The target is a response regulator from Pseudomonadota, possibly a single domain of it.

Target sequence: MSESESKPLEVWVAEDSPFYRLVVEEAIEEIAKVTYLSISLTVFERFGDIRAAFNQAERGLRPLPSAVLSDLHFPDNAHDDLQDILVFYSRYVHAVPVSYMSCNLESLELAESLAEHRSDAIQPARFLRKDTAETMTNLVKTIHAMVFAPRTQHSSLGATLA

Starting minibinder: MSEEERREREREREKILELFRVMMRLVVESGEYEANRYILFKVMVRAAEEDPGLREPLHELLDEFAYMIEERRRRRQ

Predicted starting complex, target first:
Amino acid sequence: MSESESKPLEVWVAEDSPFYRLVVEEAIEEIAKVTYLSISLTVFERFGDIRAAFNQAERGLRPLPSAVLSDLHFPDNAHDDLQDILVFYSRYVHAVPVSYMSCNLESLELAESLAEHRSDAIQPARFLRKDTAETMTNLVKTIHAMVFAPRTQHSSLGATLA
Amino acid sequence: MSEEERREREREREKILELFRVMMRLVVESGEYEANRYILFKVMVRAAEEDPGLREPLHELLDEFAYMIEERRRRRQ
């Protein structure tokens, strides 16, 4: 039926809050319930931890995930340099859908501006507020879209149609 | 369990409970999206299953949640 049966879909979330971890866990369960697919979730509490996971993937020690959802603020990034976070993820957006979340609207607006400039992404990045009544349903929709929505590949095959 | 571990667990519980309270208010005051109320409830159940020390405080929050919903219904008539 599909190659996804040979390997479960994996979603990576970078989030240090136990509350939002529980929310994401529930969001994954809601998606699995309606899609009938096994979806593995890995939550990284620190920016350094998800960076290390990507480094392992570059070295072929683990697969890249099907999707990444990342907070914009981390305890181990005390400078809160938004650009460093976005530059890091920009290295992978050609292969992995990446989206962002924050309680800070200014941070989200800046991230959206910076990501648009750099994007040759396989999917457009999504920017999610964590502090609204709709946060929980928007988390479900965002993760679902990252995993299942159409993807844009950069390919020389597009040049053959002329 | 050490005194330090107990204090840290209590601080973490306080942070989680405050976020639940904030989200409860947002959902009730919006008056929208039954799915958000449903998901919030499921997250509360998940939290209580993971940490039994949250059961009593979450029960108290559910009573507060029910009260806020009833007050909203009376005002709307």

Every structure and binding outcome here was predicted by computation, and none was measured.

The first step made V43L/A47V in the starting design. On the binder's second helix, V43 sat against target L22, V23 and E26, while A47 grazed target L22. One would expect this variant to bind far more weakly than the start. It could not be placed reliably on the target. Both edits added bulk near L22, so crowding was a plausible cause.

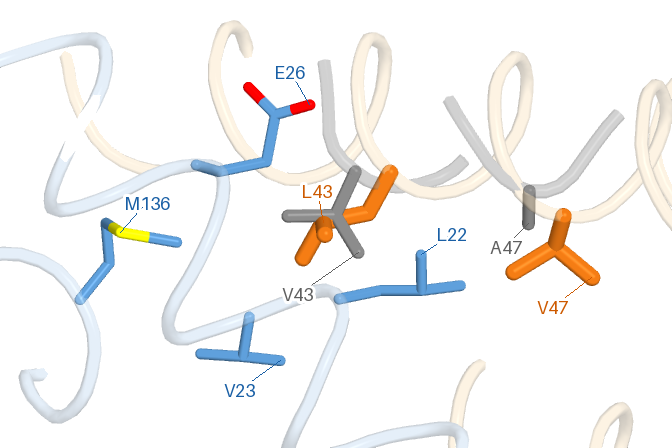
V43L/A47V near target L22, V23, E26 and M136, with old side chains gray, new ones orange and target residues blue. Throughout, dashed lines are the polar contacts of just the one model drawn; only those that persist from model to model count as bonds in the text.

Next came L19G/E32D/R46E. Binder L19, on the first helix, touched target F19, and binder E32 had no steady partner. R46 lay against target L22 and E25 and formed salt bridges with E25, E26 and E29. With these edits in the sequence, predicted affinity was much lower, and the model settled on no binding mode. A likely reason was that R46E turned attraction to three glutamates into repulsion.

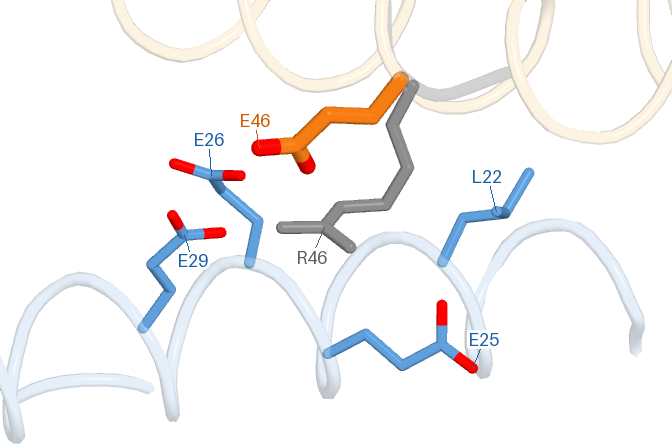
R46E laid onto the earlier pose, beside target L22, E25, E26 and E29.

In Y33I/Y38K/R46H, the binder exchanged Y33, which touched target E134, Y38, which brushed target E30 and K33, and the salt-bridging R46. Modelled binding deteriorated sharply, leaving no dependable complex. Histidine is shorter than arginine and mostly uncharged, so it probably served the acidic patch poorly, though the tyrosine edits may have contributed.

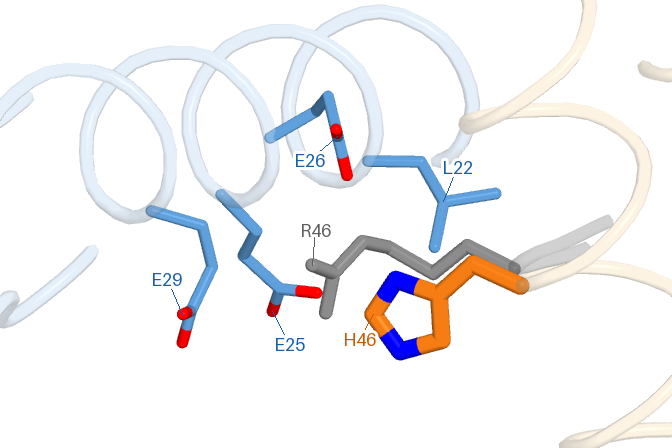
R46H with target L22, E25, E26 and E29.

N36L/A47W altered both ends of the second helix's contact strip. Binder N36 hydrogen-bonded to the backbone of target A133 and T137 and to the T137 side chain, and also touched E134. A47 only skimmed target L22. The computed effect was strongly unfavorable for binding, and the binder's position became uncertain. Leucine's side chain cannot form hydrogen bonds, and tryptophan may have been too large beside L22.

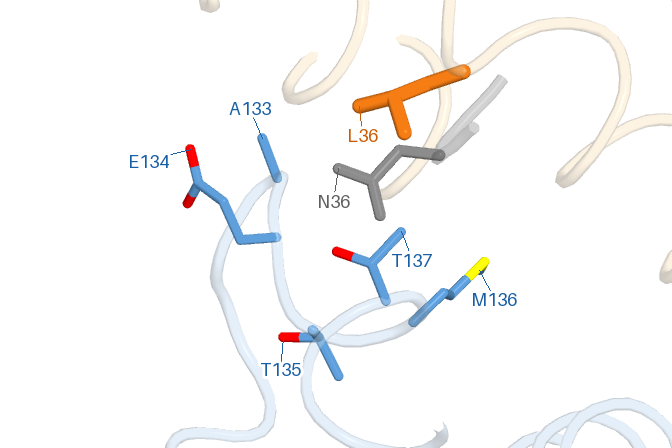
N36L laid onto the earlier pose, near target A133, E134, T135, M136 and T137.

The following step was M23K/K42N. Binder M23 nestled against target F19 and M136. K42 lay along target E26 and formed salt bridges with E26 and E30, but was also near the like charge of target K33. The variant would be expected to bind much less tightly than the running best. No trustworthy arrangement emerged. Burying a lysine between two hydrophobic residues seemed costly, though this pair could not separate that from the effect of K42N.

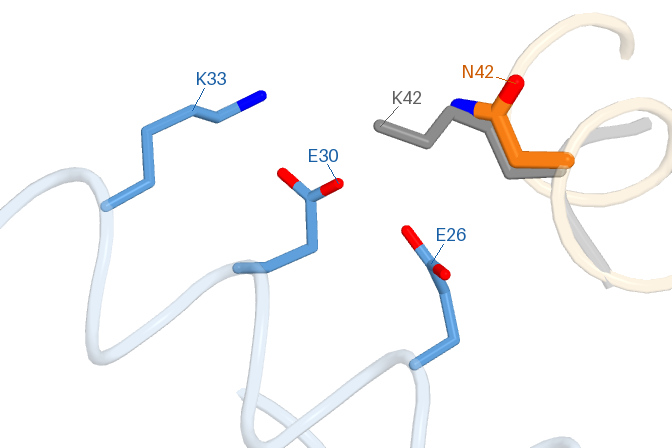
K42N laid onto the earlier pose, near target E26, E30 and K33.

L19V/M23Y changed two first-helix residues that both leaned on target F19, with M23 also reaching target M136. Once both were in place, predicted affinity fell steeply, and the model could not locate the binder with confidence. A rigid tyrosine with a polar tip may not have fitted a space that flexible methionine could adapt to.

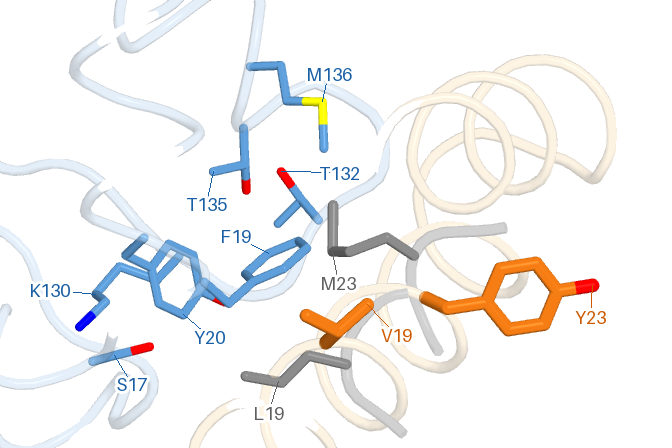
L19V/M23Y laid onto the earlier pose, among target S17, F19, Y20, K130, T132, T135 and M136.

E32K/L40Q/E50V followed. Binder E32 had no regular contact, L40 rested on target M136, and E50 formed a salt bridge with target R21 while sitting near the like charge of E25. Predicted binding worsened greatly, with no reliable complex to inspect. Glutamine put a polar group at a hydrophobic contact, and valine offered R21 no polar partner, so either could have hurt.

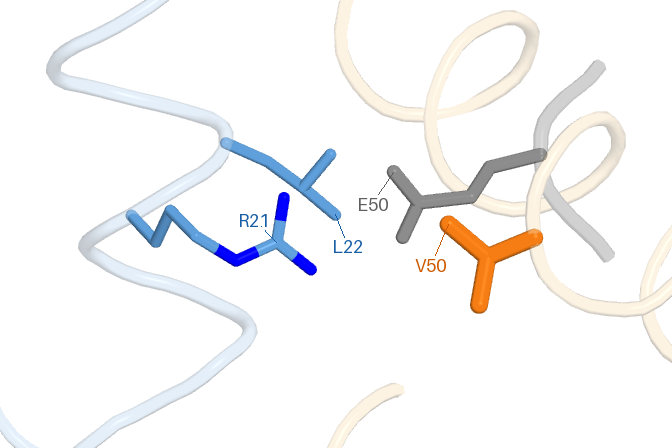
E50V laid onto the earlier pose, beside target R21 and L22.

I39Y/K42R enlarged two residues a helical turn apart. Binder I39 touched target M136 and T137, and K42 paired with target E26 and E30. The modelled effect on binding was heavily unfavorable, and the docking was ambiguous. Arginine kept the positive charge, so shape or the burial of tyrosine's hydroxyl may have been the trouble.

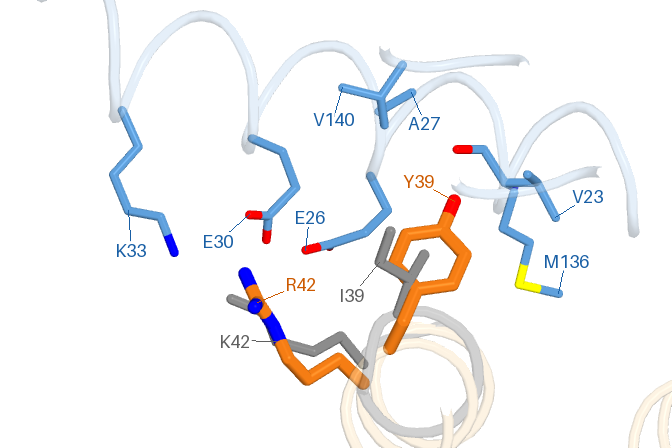
I39Y/K42R laid onto the earlier pose, with target V23, E26, A27, E30, K33, M136 and V140.

Then came L19G/I39F, still on the starting design, where binder L19 contacted target F19 and I39 contacted target M136 and T137. One would expect this variant to bind more tightly, and it became the running best, with both edits carried forward. F39 spanned target E26, A27, M136 and V140, while G19 hardly reached F19. Binder K15, I16 and L26 gained contacts with target P18, L22 and D131, respectively, and N36 lost its E134 contact, along with its T137 backbone bond and packing. The ring plausibly filled a groove between two target helices, and glycine may have let the first helix settle closer. Neither edit was tested alone.

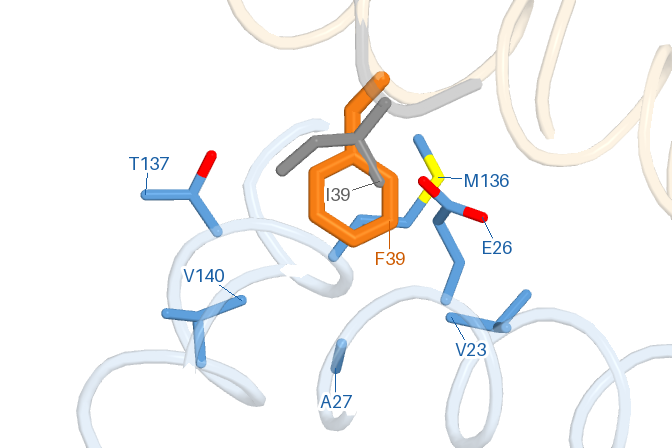
I39F with target V23, E26, A27, M136, T137 and V140.

K15E/I16T/Y67R was applied to this new design. Binder K15 touched target P18, I16 touched P18 and L22, and Y67, on the third helix, had no lasting contact. With these edits, predicted affinity was essentially unchanged, and the running best was kept. E15 still met P18, T16 only brushed target P18, F19 and L22, and R67 found no steady partner. This edge of the interface appeared tolerant.

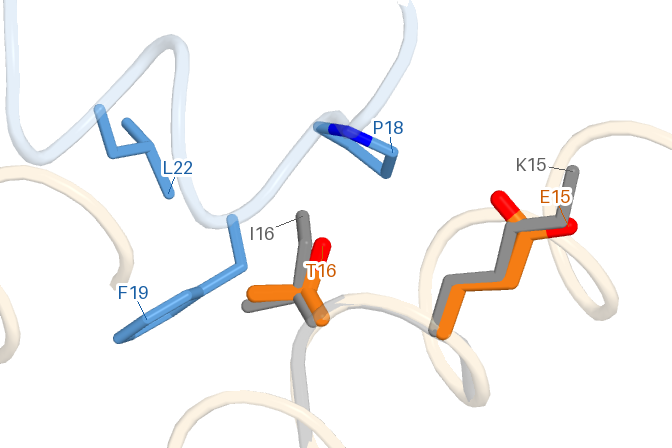
K15E/I16T beside target P18, F19 and L22.

K15G/V27I/V43S changed binder residues touching three places on the target: K15 at P18, V27 at A133, and V43 at L22, V23 and E26. Computed binding deteriorated severely, and no placement was convincing. Small, polar serine probably left a central hydrophobic contact unfilled, while a second glycine may have loosened the first helix.

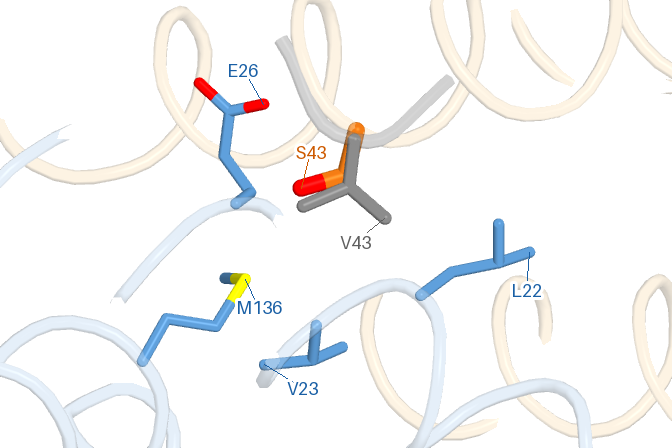
V43S laid onto the earlier pose, near target L22, V23, E26 and M136.

In N36M/K42D, the binder replaced N36, still hydrogen-bonded to the target A133 backbone, and K42, the partner of target E26 and E30. The predicted effect was very unfavorable for binding. The binder adopted a different pose, in which M36 had no consistent contact and D42 just grazed target A133. Losing the hydrogen bond and pointing an acid at two glutamates could both have disfavored the original arrangement.

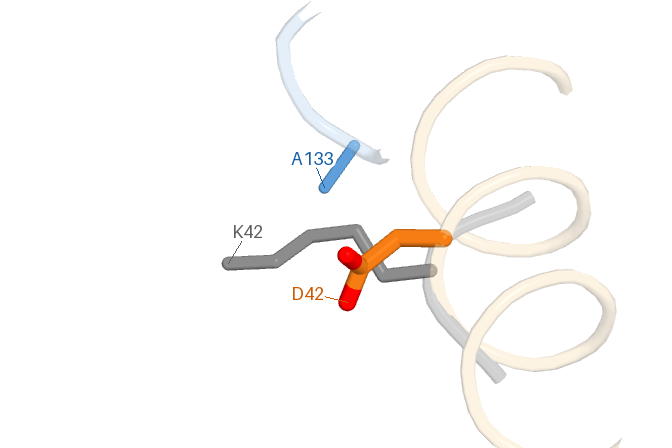
K42D near target A133, with the old binder laid onto the new pose.

K15M/N36M/L40W came next, at the binder's contacts with target P18, the A133 backbone and M136, respectively. Much weaker binding would be expected than for the running best. The complex was too uncertain to read. Methionine again removed the N36 hydrogen bond, and tryptophan may have overfilled the space beside target M136.

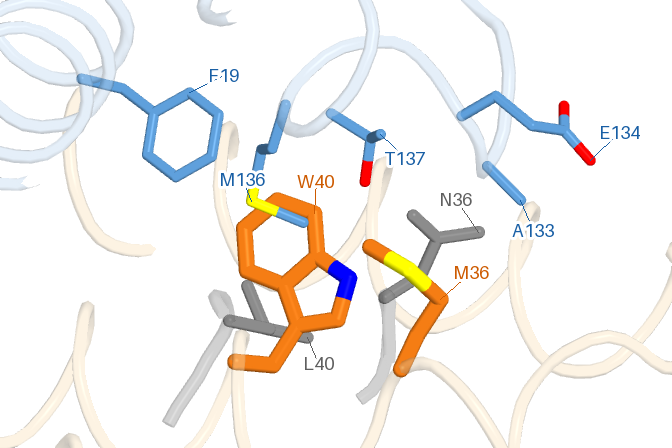
N36M/L40W laid onto the earlier pose, with target F19, A133, E134, M136 and T137.

L40K/K42I swapped the character of two binder positions, the nonpolar L40 on target M136 and the charged K42 by target E26 and E30. After these edits, modelled affinity was far lower, and no clear binding mode remained. Each side chain seemed mismatched, with a charge facing methionine and a hydrocarbon facing carboxylates.

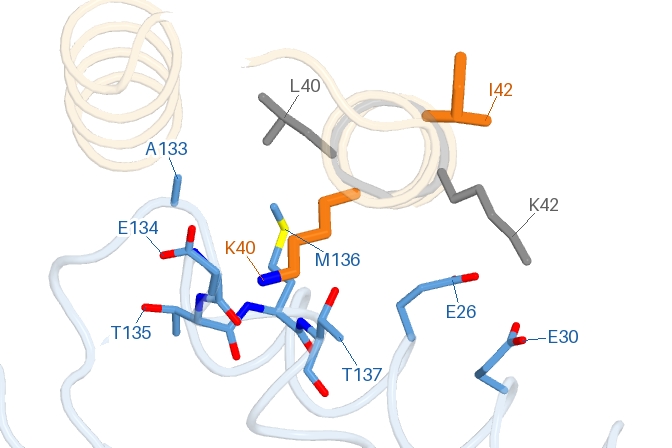
L40K/K42I laid onto the earlier pose, near target E26, E30 and A133 through T137.

The next step, L26I/V43A/A47V, exchanged only nonpolar residues. Binder L26 lay on the target loop at D131, T132 and A133, V43 on target L22, V23 and E26, and A47 at the fringe of L22. Predicted binding declined drastically, without a credible docked structure. Leucine, serine and now alanine at binder position 43 had all accompanied large losses, suggesting a close fit for valine, although A47V was present in two of those variants.

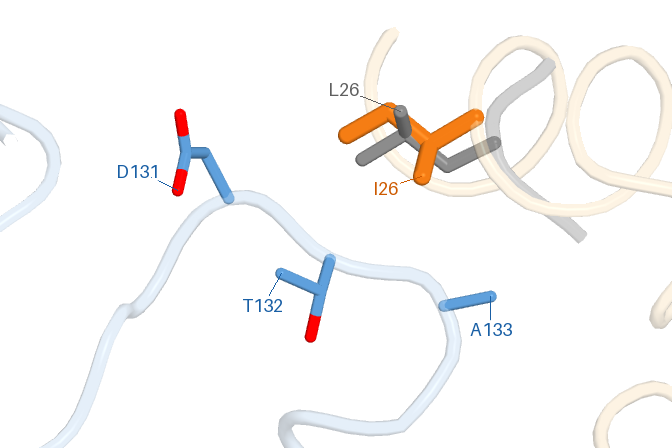
L26I laid onto the earlier pose, beside target D131, T132 and A133.

K15E/M23R/Y33I altered binder K15 at target P18, M23 at target F19 and M136, and Y33, which by then had no steady contact. The computed effect was deeply unfavorable for binding, and the binder had no well-defined position. Since K15E had been tolerated in another combination and Y33 contributed little contact, suspicion fell on M23R, another charge in a hydrophobic spot.

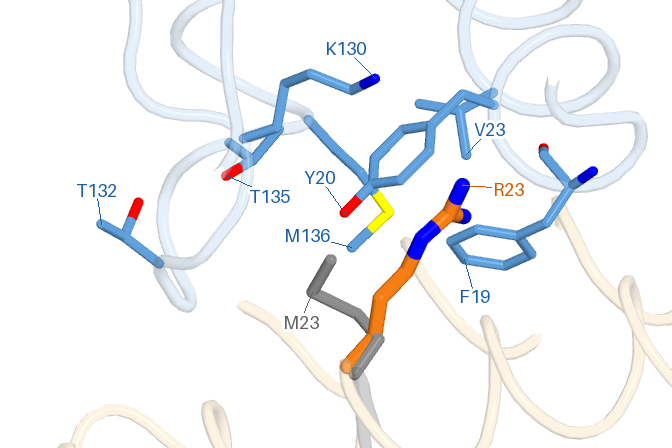
M23R laid onto the earlier pose, among target F19, Y20, V23, K130, T132, T135 and M136.

K42E/A47K/E50K rearranged the charges along the binder's second helix. K42 had paired with target E26 and E30, A47 had skimmed target L22, and E50 had paired with target R21. One would expect this variant to bind far more weakly than the running best. The model gave no dependable placement. Both charge reversals likely replaced salt bridges with repulsion, and K47 brought a charge near L22.

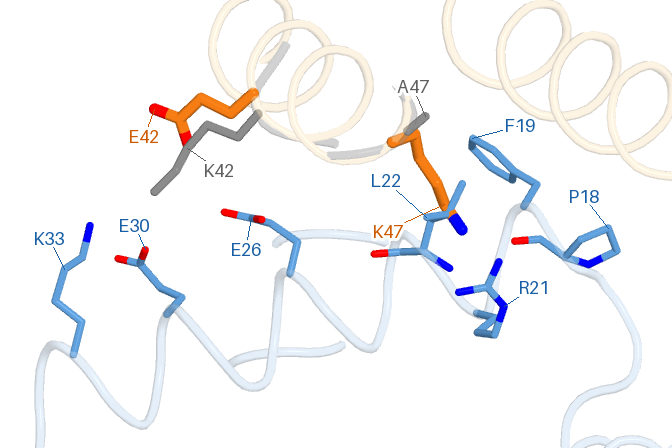
K42E/A47K laid onto the earlier pose, with target P18, F19, R21, L22, E26, E30 and K33.

L26I/K42N/E50Q revisited binder L26, on target D131 to A133, and two residues with mixed surroundings. K42 bridged to target E26 and E30 but lay near target K33, and E50 bridged to target R21 but lay near target E25. With these edits in the sequence, predicted affinity was higher, and all three were kept in the new running best. I26 held the same loop contacts, N42 touched and hydrogen-bonded to target E26, and Q50 hydrogen-bonded to both R21 and E25. Binder E32 gained a contact with target A133 and N36 with M136, F39 traded target V140 for V23, and R46 lost its bridge to E29. The neutral amides plausibly kept polar pairing while removing like-charge repulsion, though no edit was isolated. The earlier losses involving K42N and L26I therefore probably arose from their companion edits or the different background.

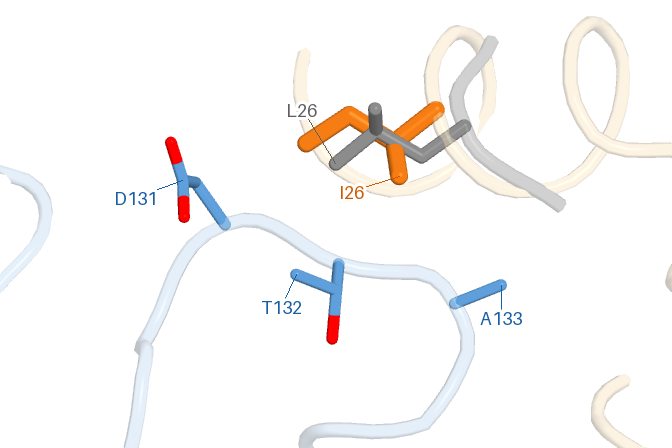
L26I against target D131, T132 and A133.

The best design overall carried L19G/L26I/I39F/K42N/E50Q. It was predicted to bind far better than the start, with a confidently modelled interface.

Final sequence: MSEEERREREREREKILEGFRVMMRIVVESGEYEANRYFLFNVMVRAAEQDPGLREPLHELLDEFAYMIEERRRRRQ

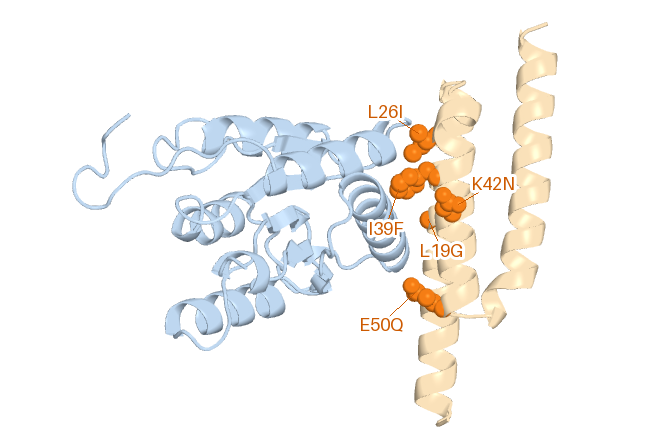
The final complex, with the target pale blue, the binder pale orange and side chains that differ from the start as orange spheres.

On this target, the predictions favored a closely fitted hydrophobic center with polar edges, although every step combined edits and so single-position preferences remain inferences. Binder F20, M23, F39, L40 and V43 covered target F19, L22, V23, A27 and M136. Phenylalanine suited position 39, methionine 23, leucine 40 and valine 43, with a small alanine at 47. Charged, polar or differently sized replacements at 23, 40, 43 and 47 all accompanied large predicted losses. Binder position 19 could do without a side chain, and 15 and 16 tolerated some change.

At the target's D131 to A133 loop, the predictions favored an aliphatic residue at binder position 26 and an asparagine at 36 to bond with the backbone. Along the charged face of the target helix, they favored keeping binder R46 by target E25 and E26, with neutral amides at 42 and 50, where the target presents both charges close together. They disfavored acids at binder positions 42 and 46, lysine at 50, and hydrophobic side chains in place of these hydrogen-bonding partners.